# Binding an arginine-rich site on a PepSY-like protein

Arginine poses a double problem for a binder: its charged tip needs water or a polar partner, while its long stem offers a surface for packing. This site, on a putative beta-lactamase-inhibitor-like PepSY-like domain-containing protein from Alistipes, spreads several arginines across loops that also carry acidic and nonpolar residues.

Target sequence: MKRFWIALLGAGLFATAAFAGGDEVPVRMHELPDAAKTLVKKYFHDIEVVSATMEKGVAPSYEVKLADGTKIDFDARGEWTDVERPGGVVPDGLIPQPILKFVAANYPGRHVRGVERDGRNHEITLDNGLELKFNRRFRLVETDH

Starting 63-residue minibinder: DEREQLIAYLKQIFKFLEDLYYYRIKQPPEEEEENEEEEEEIEELIKKKIEILKKIIEKLMAQ

Here is the predicted structure of the unmutated complex.
């Protein structure tokens, strides 16, 4: 909860803190790759977008923050790489079925609040903070807390 | 100039490698299980080359 970022300070302070890292700039939603816009519309159309930023570079990356605290990161192609929902549940459509089945069977009653992917590998964060890493065959290879 | 032409050429290679990488990871794994580890190594090699090329291009652009 006590993040270095003070989200309530308004756009000015938020923008200053968010861009103290150098290469990130605010962008408008229509400036995102089509795949990123499609994902936000498909899964998060009911939640207001509070900011969108681009990390500059030869292959830029993007981040969208929603009013409910949801944060979605995208690569240069607009493919999502990280979805975090601190007060919610990641939509099932973003999580491979074998991983959903694994969580249901081995962690009943838990919900996925975060998912990250890198290539064919996935990392899941449960609502209790447990992190589960899955390989390309959707087998658990690491558990962190 | 020659530096700008080099940067443009490297960006073309970078785009080609990115397209190749994403094409490969979007495909189902080959049905032959004995090739799985080799395919993963190839994917990681392509990804490493993309990262190196990105750094080279960005360094050249920063000069």
């Amino acid at each position: 909860m006590k993040r270095f970022w003070i989200a309530l300070l308004g756009a000015g302070l938020f923008a200053t803190a968010a861009f103290a890292g150098g290469d990130e700039v605010p962008v408008r939603m229509h400036e995102l790759p089509d795949a990123a816009k499609t994902l936000v519309k498909k899964y998060f159309h009911d939640i207001e977008v509070v900011s969108a930023t681009m990390e500059k570079g030869v292959a830029p990356s993007y981040e969208v923050k929603l009013a409910d605290g949801t944060k979605i990161d995208f690569d240069a192609r607009g493919e999502w790489t990280d979805v975090e929902r601190p007060g919610g549940v990641v939509p099932d459509g973003l999580i491979p079925q074998p991983i959903l089945k694994f969580v249901a069977a081995n962690y009943p009653g838990r919900h996925v609040r975060g998912v990250e992917r890198d290539g064919r590998n996935h990392e899941i964060t449960l609502d209790n903070g447990l992190e589960l890493k899955f390989n390309r065959r959707f087998r658990l290879v690491e558990t962190d807390h | 100039d020659e530096r700008e032409q080099l940067i443009a050429y490297l960006k073309q290679i970078f785009k080609f490698l990115e397209d190749l990488y994403y094409y490969r990871i979007k495909q189902p794994p080959e049905e032959e299980e004995e090739n799985e580890e080799e395919e993963e190594e190839i994917e990681e090699l392509i990804k490493k080359k993309i990262e190196i090329l990105k750094k080279i291009i960005e360094k050249l652009m920063a000069q």

All structures and binding outcomes here are computed rather than measured.

The binder has two helices joined by a loop. Its Asp19, Glu36 and Glu43 pair with target arginines, while Phe14 and Ile57 rest against target Val58. Each mutant is built on, and compared with, the working design, meaning the best so far. Residues belong to the binder unless marked as the target's.

## The helices on either side of the loop

What happens when Lys26 to His is combined with Lys48 to Glu?

Predicted binding is about the same, and neither mutation is kept. His26 gives up the salt bridge that lysine makes with target Glu79, and position 48 has no steady target contact in either form. Tyr22 and Gln27 lose hydrogen bonds, but Lys15 is no longer near the like charge of target Arg77, which may compensate.

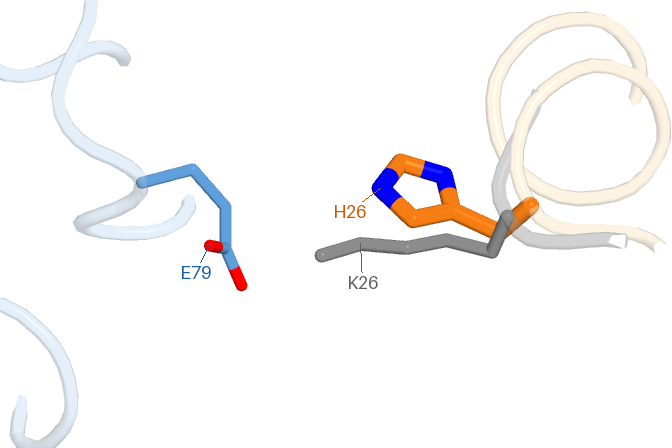
Lys26 to His, with the old side chain gray, the new one orange and target Glu79 blue. Only one of the repeated predictions is pictured each time, with dashes for its possible hydrogen bonds; the text follows the consensus of the predictions, so the two can differ.

How does the binder fare with Glu33 to Gln and Glu36 to Tyr?

It ranks about level, so the starting design stays. Tyr36 still lies against target Arg136 and Arg137 but cannot keep the salt bridge to the latter. Position 33 only grazes target Arg137 either way. A new salt bridge from Glu32 to target Arg136 may offset the loss.

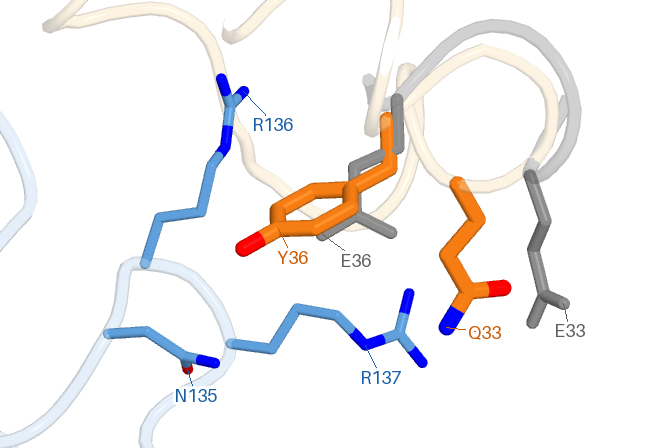
Glu36 to Tyr and Glu33 to Gln, with target Asn135, Arg136 and Arg137.

What do Tyr22 to Met and Ile25 to Tyr do in the first helix?

They are predicted to impair binding greatly. Tyr22 normally hydrogen-bonds to target Asp75 and leans on target Arg77, while Ile25 meets target Gly119. Methionine lacks the hydroxyl, and tyrosine may crowd position 25, but the mutant cannot be placed reliably enough to tell.

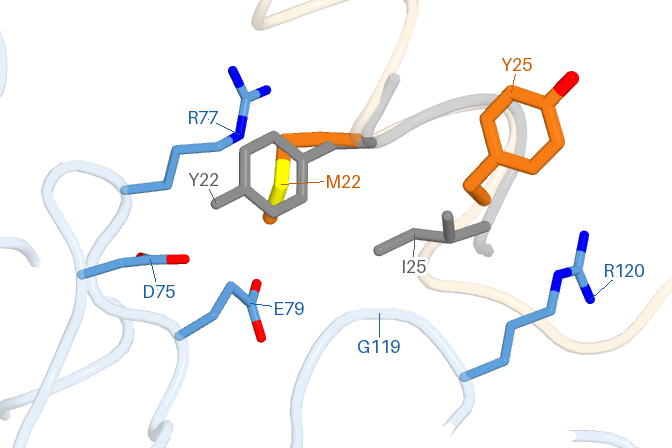
Ile25 to Tyr and Tyr22 to Met, laid onto the earlier pose with target Asp75, Arg77 and Gly119.

What follows from Arg24 to Ser with Glu43 to Lys?

This mutant ranks far worse and has no dependable bound structure. In the working design, Arg24 makes a backbone hydrogen bond to target Arg120, and Glu43 forms salt bridges with target Arg120 and Arg136. Lysine there would plausibly repel them, though its effect is not isolated.

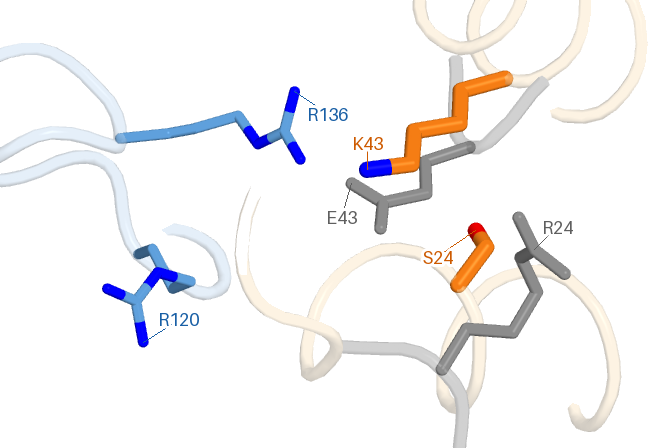
Glu43 to Lys and Arg24 to Ser, with target Arg120 and Arg136.

How do Glu36 to Asp and Lys48 to Glu, both in the second helix, affect binding?

Predicted binding is much stronger, and this becomes the working design. The shorter Asp36 keeps the salt bridge to target Arg137 and the packing against target Arg136. Pro29 and Glu33 take over its packing against target Arg137, and Glu33 pairs with target Arg139. Lys15 is no longer close to target Arg77.

A shorter acid may let the loop settle closer. Position 48 still has no steady target contact, so Asp36 is the likelier cause, although it is never tested alone.

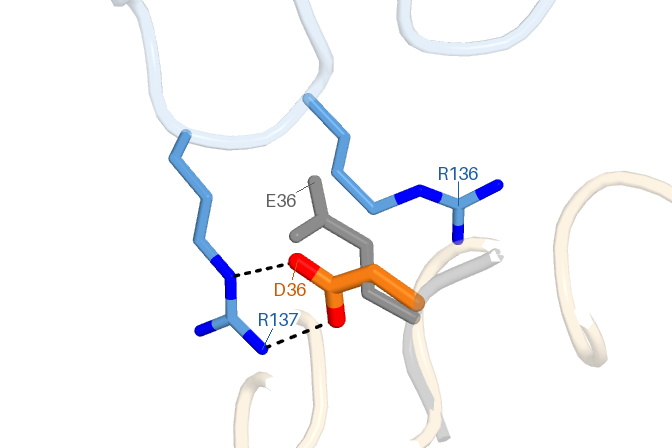
Glu36 to Asp beside target Arg136 and Arg137, with the old binder laid onto the new pose.

## The second helix and the connecting loop

What is the effect of Glu41 to Asp with Glu58 to Asn?

The pair is computed to be strongly unfavorable. Asn58 retains the hydrogen bond to the backbone of target Val58 but loses the packing there. Position 41 has no steady partner before or after. Glu43 also loses its packing against target Arg120 and its salt bridge to target Arg136, so the cost may lie away from the mutations.

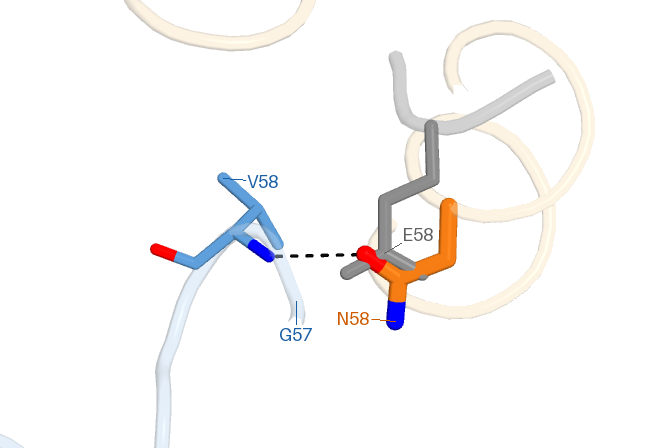
Glu58 to Asn, with target Gly57 and Val58.

Where does a mutant carrying Pro29 to Ser, Glu31 to Lys and Glu40 to Lys rank?

It ranks far worse. Ser29 trades proline's packing against target Arg137 for a hydrogen bond to target Arg120. Position 31 loses a faint contact with target Arg137, while position 40 goes from grazing target Arg136 to resting on it. The backbone hydrogen bond from Glu30 to target Arg137 disappears. A looser loop and added positive charge could both contribute.

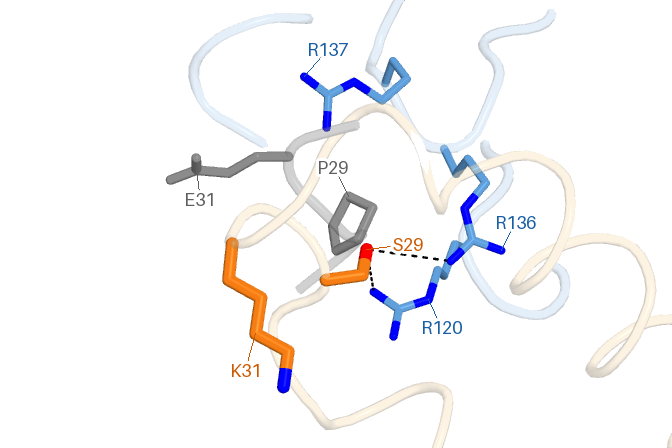
Pro29 to Ser and Glu31 to Lys, with target Arg120, Arg136 and Arg137.

What about Ile25 to Gly together with Glu33 to Gln?

Predicted binding is much weaker. Glycine has no side chain to replace isoleucine against target Gly119 and Arg120. Gln33 loses the salt bridge to target Arg139 and most contact with target Arg137. Glutamine may cost more here than in the starting design, where Glu33 is scarcely engaged.

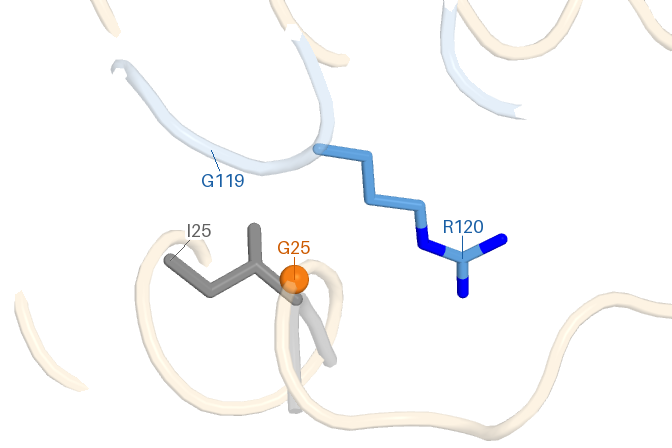
Ile25 to Gly, with target Gly119 and Arg120.

How does the second helix take Asp36 to Trp, Glu41 to Phe and Glu44 to His?

Together they are predicted to impair binding severely. Positions 41 and 44, previously without steady partners, now reach the target: Phe41 meets its Trp5 and Leu9, and His44 its Leu9 and Leu13. Trp36 covers target Asn135, Arg136 and Arg137 but forfeits the salt bridge. Pro29, Glu30 and Glu33 lose contacts with target Arg137, which apparently outweighs the new packing.

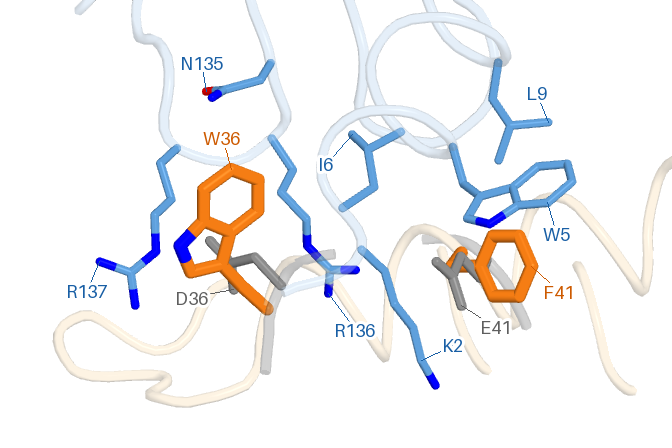
Asp36 to Trp and Glu41 to Phe, with target Trp5, Leu9, Arg136 and Arg137.

What comes of Arg24 to Tyr with Pro29 to Trp?

The mutant ranks far worse. Tyr24 preserves the backbone hydrogen bond to target Arg120, but Trp29 loses proline's hold on target Arg137, and Gln27 and Glu30 lose their backbone hydrogen bonds to the target. This suggests that proline's rigid ring helps shape the loop.

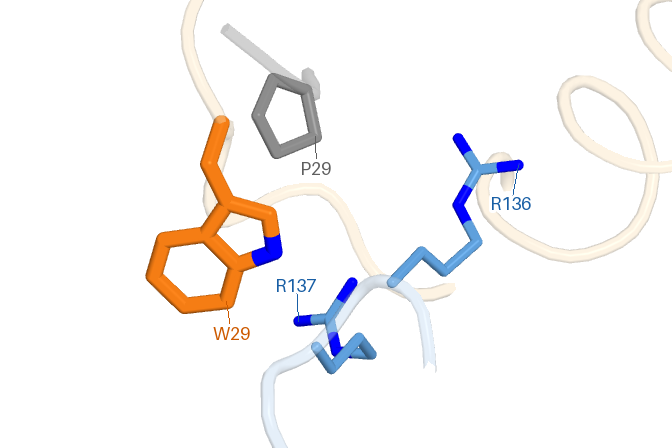
Pro29 to Trp near target Arg136 and Arg137, with the old binder laid onto the new pose.

How do Arg24 to Phe, Glu33 to Arg and Glu43 to Asp perform together?

They are computed to be highly unfavorable, leaving the binding mode uncertain. Arg33 puts a positive charge where glutamate pairs with target Arg139, and Asp43 may be too short to span target Arg120 and Arg136. Whether Phe24 keeps the backbone bond to target Arg120 is unknown.

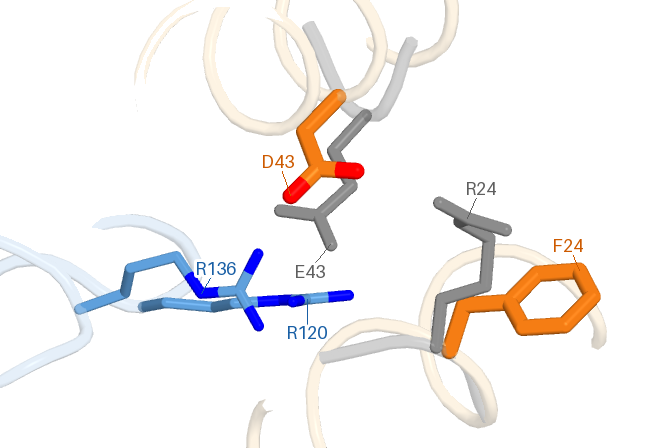
Glu43 to Asp and Arg24 to Phe, with target Arg120 and Arg136.

What results from Asp36 to Tyr, Glu41 to Ile and Glu58 to Met?

Predicted binding is far weaker. Tyr36 lies against target Arg136 and Arg137 without the salt bridge, and the loop loses the same contacts as with Trp36. Met58 loses the hydrogen bond to target Val58 and only brushes it, while position 41 stays unengaged. Tyr36 may be tolerated in the starting design because that loop has less to lose.

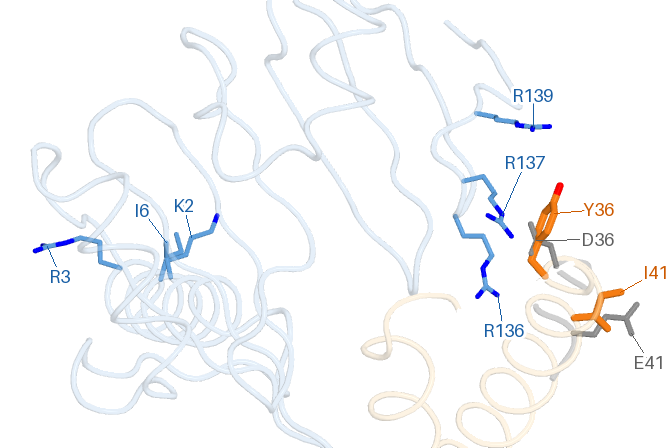
Asp36 to Tyr and Glu41 to Ile, with target Ile6, Arg136, Arg137 and Arg139.

## Around target Arg77, Arg120 and Val58

What happens with Tyr22 to His, Lys54 to Ile and Glu58 to Asn?

The mutant ranks better, and all three mutations join the working design. His22 still leans on target Arg77 and now hydrogen-bonds to it instead of target Asp75, while Glu18 gains a salt bridge to that arginine. Ile54 sits against target Val58 and Ala59, which lysine only skims, a plausible nonpolar gain. Asn58 keeps the bond to the backbone of target Val58 and shifts its packing to target Gly57. Since Asn58 also appears in a much poorer mutant, its own value is unclear.

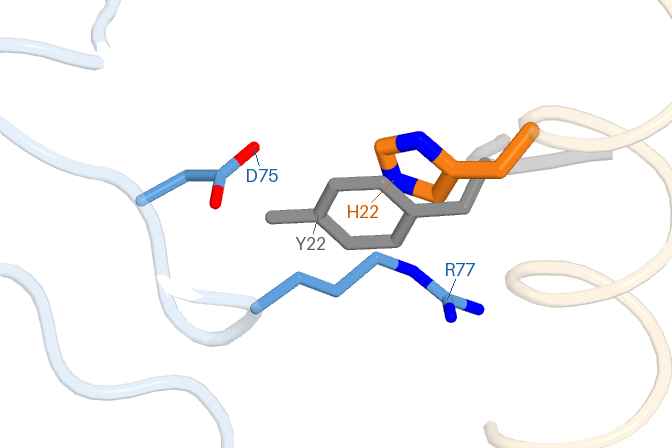
Tyr22 to His, with target Asp75 and Arg77.

How does this design respond to Glu30 to Trp and Glu43 to Trp?

It ranks far worse, and no trustworthy complex emerges. Tryptophan cannot replace the salt bridges from Glu43 to target Arg120 and Arg136. That may matter more than the change at position 30, whose hydrogen bond to target Arg137 involves the backbone.

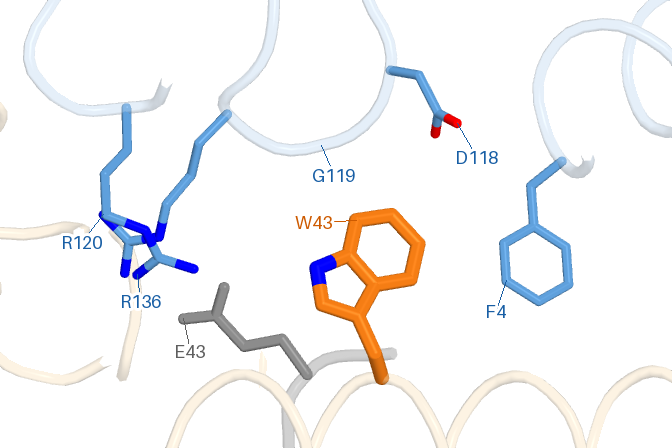
Glu43 to Trp, laid onto the earlier pose with target Asp118, Arg120 and Arg136.

What do Lys26 to Pro and Pro29 to Leu bring?

They are predicted to impair binding sharply, and the binder shifts on the target. Pro26 loses the salt bridge to target Glu79 and only grazes target Arg120, while Leu29 loses the contact with target Arg137. Neighboring Ile25 and Gln27 lose contacts too, so relocating proline may distort the turn out of the first helix.

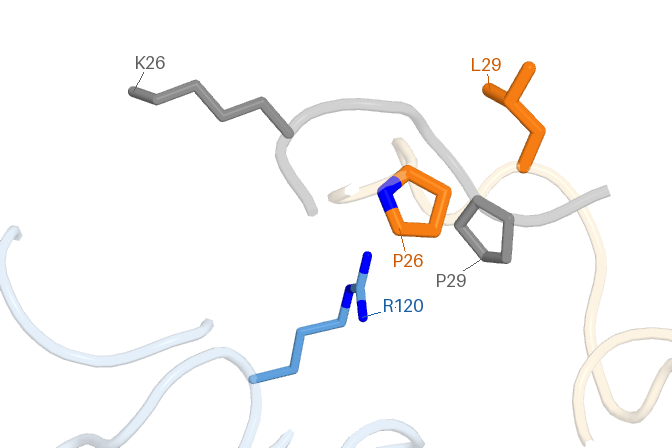
Pro29 to Leu and Lys26 to Pro near target Arg120, with the old binder laid onto the new pose.

What is the outcome of Glu18 to Asp, Glu30 to Trp and Ile54 to Leu?

Predicted binding is much weaker. Yet Asp18 still pairs with target Arg77, Trp30 keeps the backbone bond to target Arg137, and Leu54 still meets target Val58 and Ala59. Lys11 and Asn58 lose packing, and Arg24 nears the like charge of target Arg120, but the contacts do not clearly explain so large a drop.

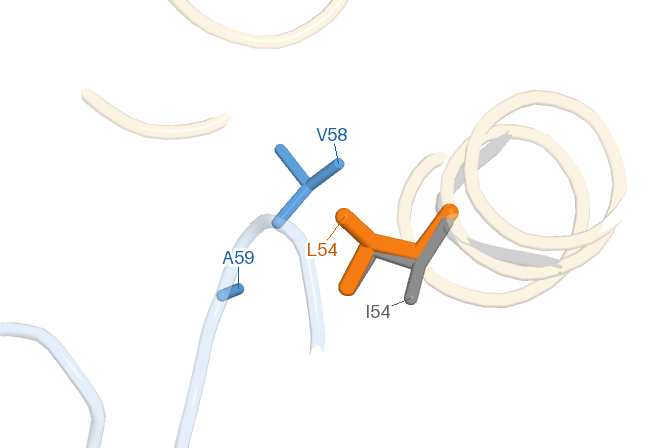
Ile54 to Leu beside target Val58 and Ala59, with the old binder laid onto the new pose.

## The whole interface

The best design carries Tyr22 to His, Glu36 to Asp, Lys48 to Glu, Lys54 to Ile and Glu58 to Asn. It ranks far better than the start, and its interface is predicted with confidence.

Final sequence: DEREQLIAYLKQIFKFLEDLYHYRIKQPPEEEEENDEEEEEIEELIKEKIEILIKIINKLMAQ

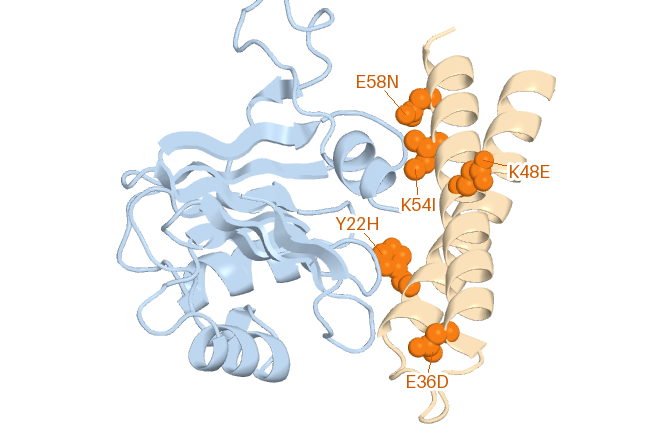
The final complex, with the target pale blue, the binder pale orange and side chains that differ from the start as orange spheres.

The predictions favor acids facing the target's arginines: Glu18 and Asp19 at target Arg77, Glu33 at target Arg139, a short Asp36 at target Arg137, and Glu43 at target Arg120 and Arg136. Lys26 and Lys47 answer target Glu79 and Asp118. The favored design also has an aliphatic Ile25, a rigid Pro29, hydrogen-bonding His22 and Asn58, and nonpolar Phe14, Ile54 and Ile57 around target Val58.

Because the mutations come in groups, these individual preferences are inferences. On that basis, the predictions favor avoiding positive charge at positions 33 and 43, aromatic replacements for Asp36 or Glu43, and the loss of Ile25 or Pro29. Extra packing elsewhere is not predicted to pay when the loop loses its hold on target Arg137.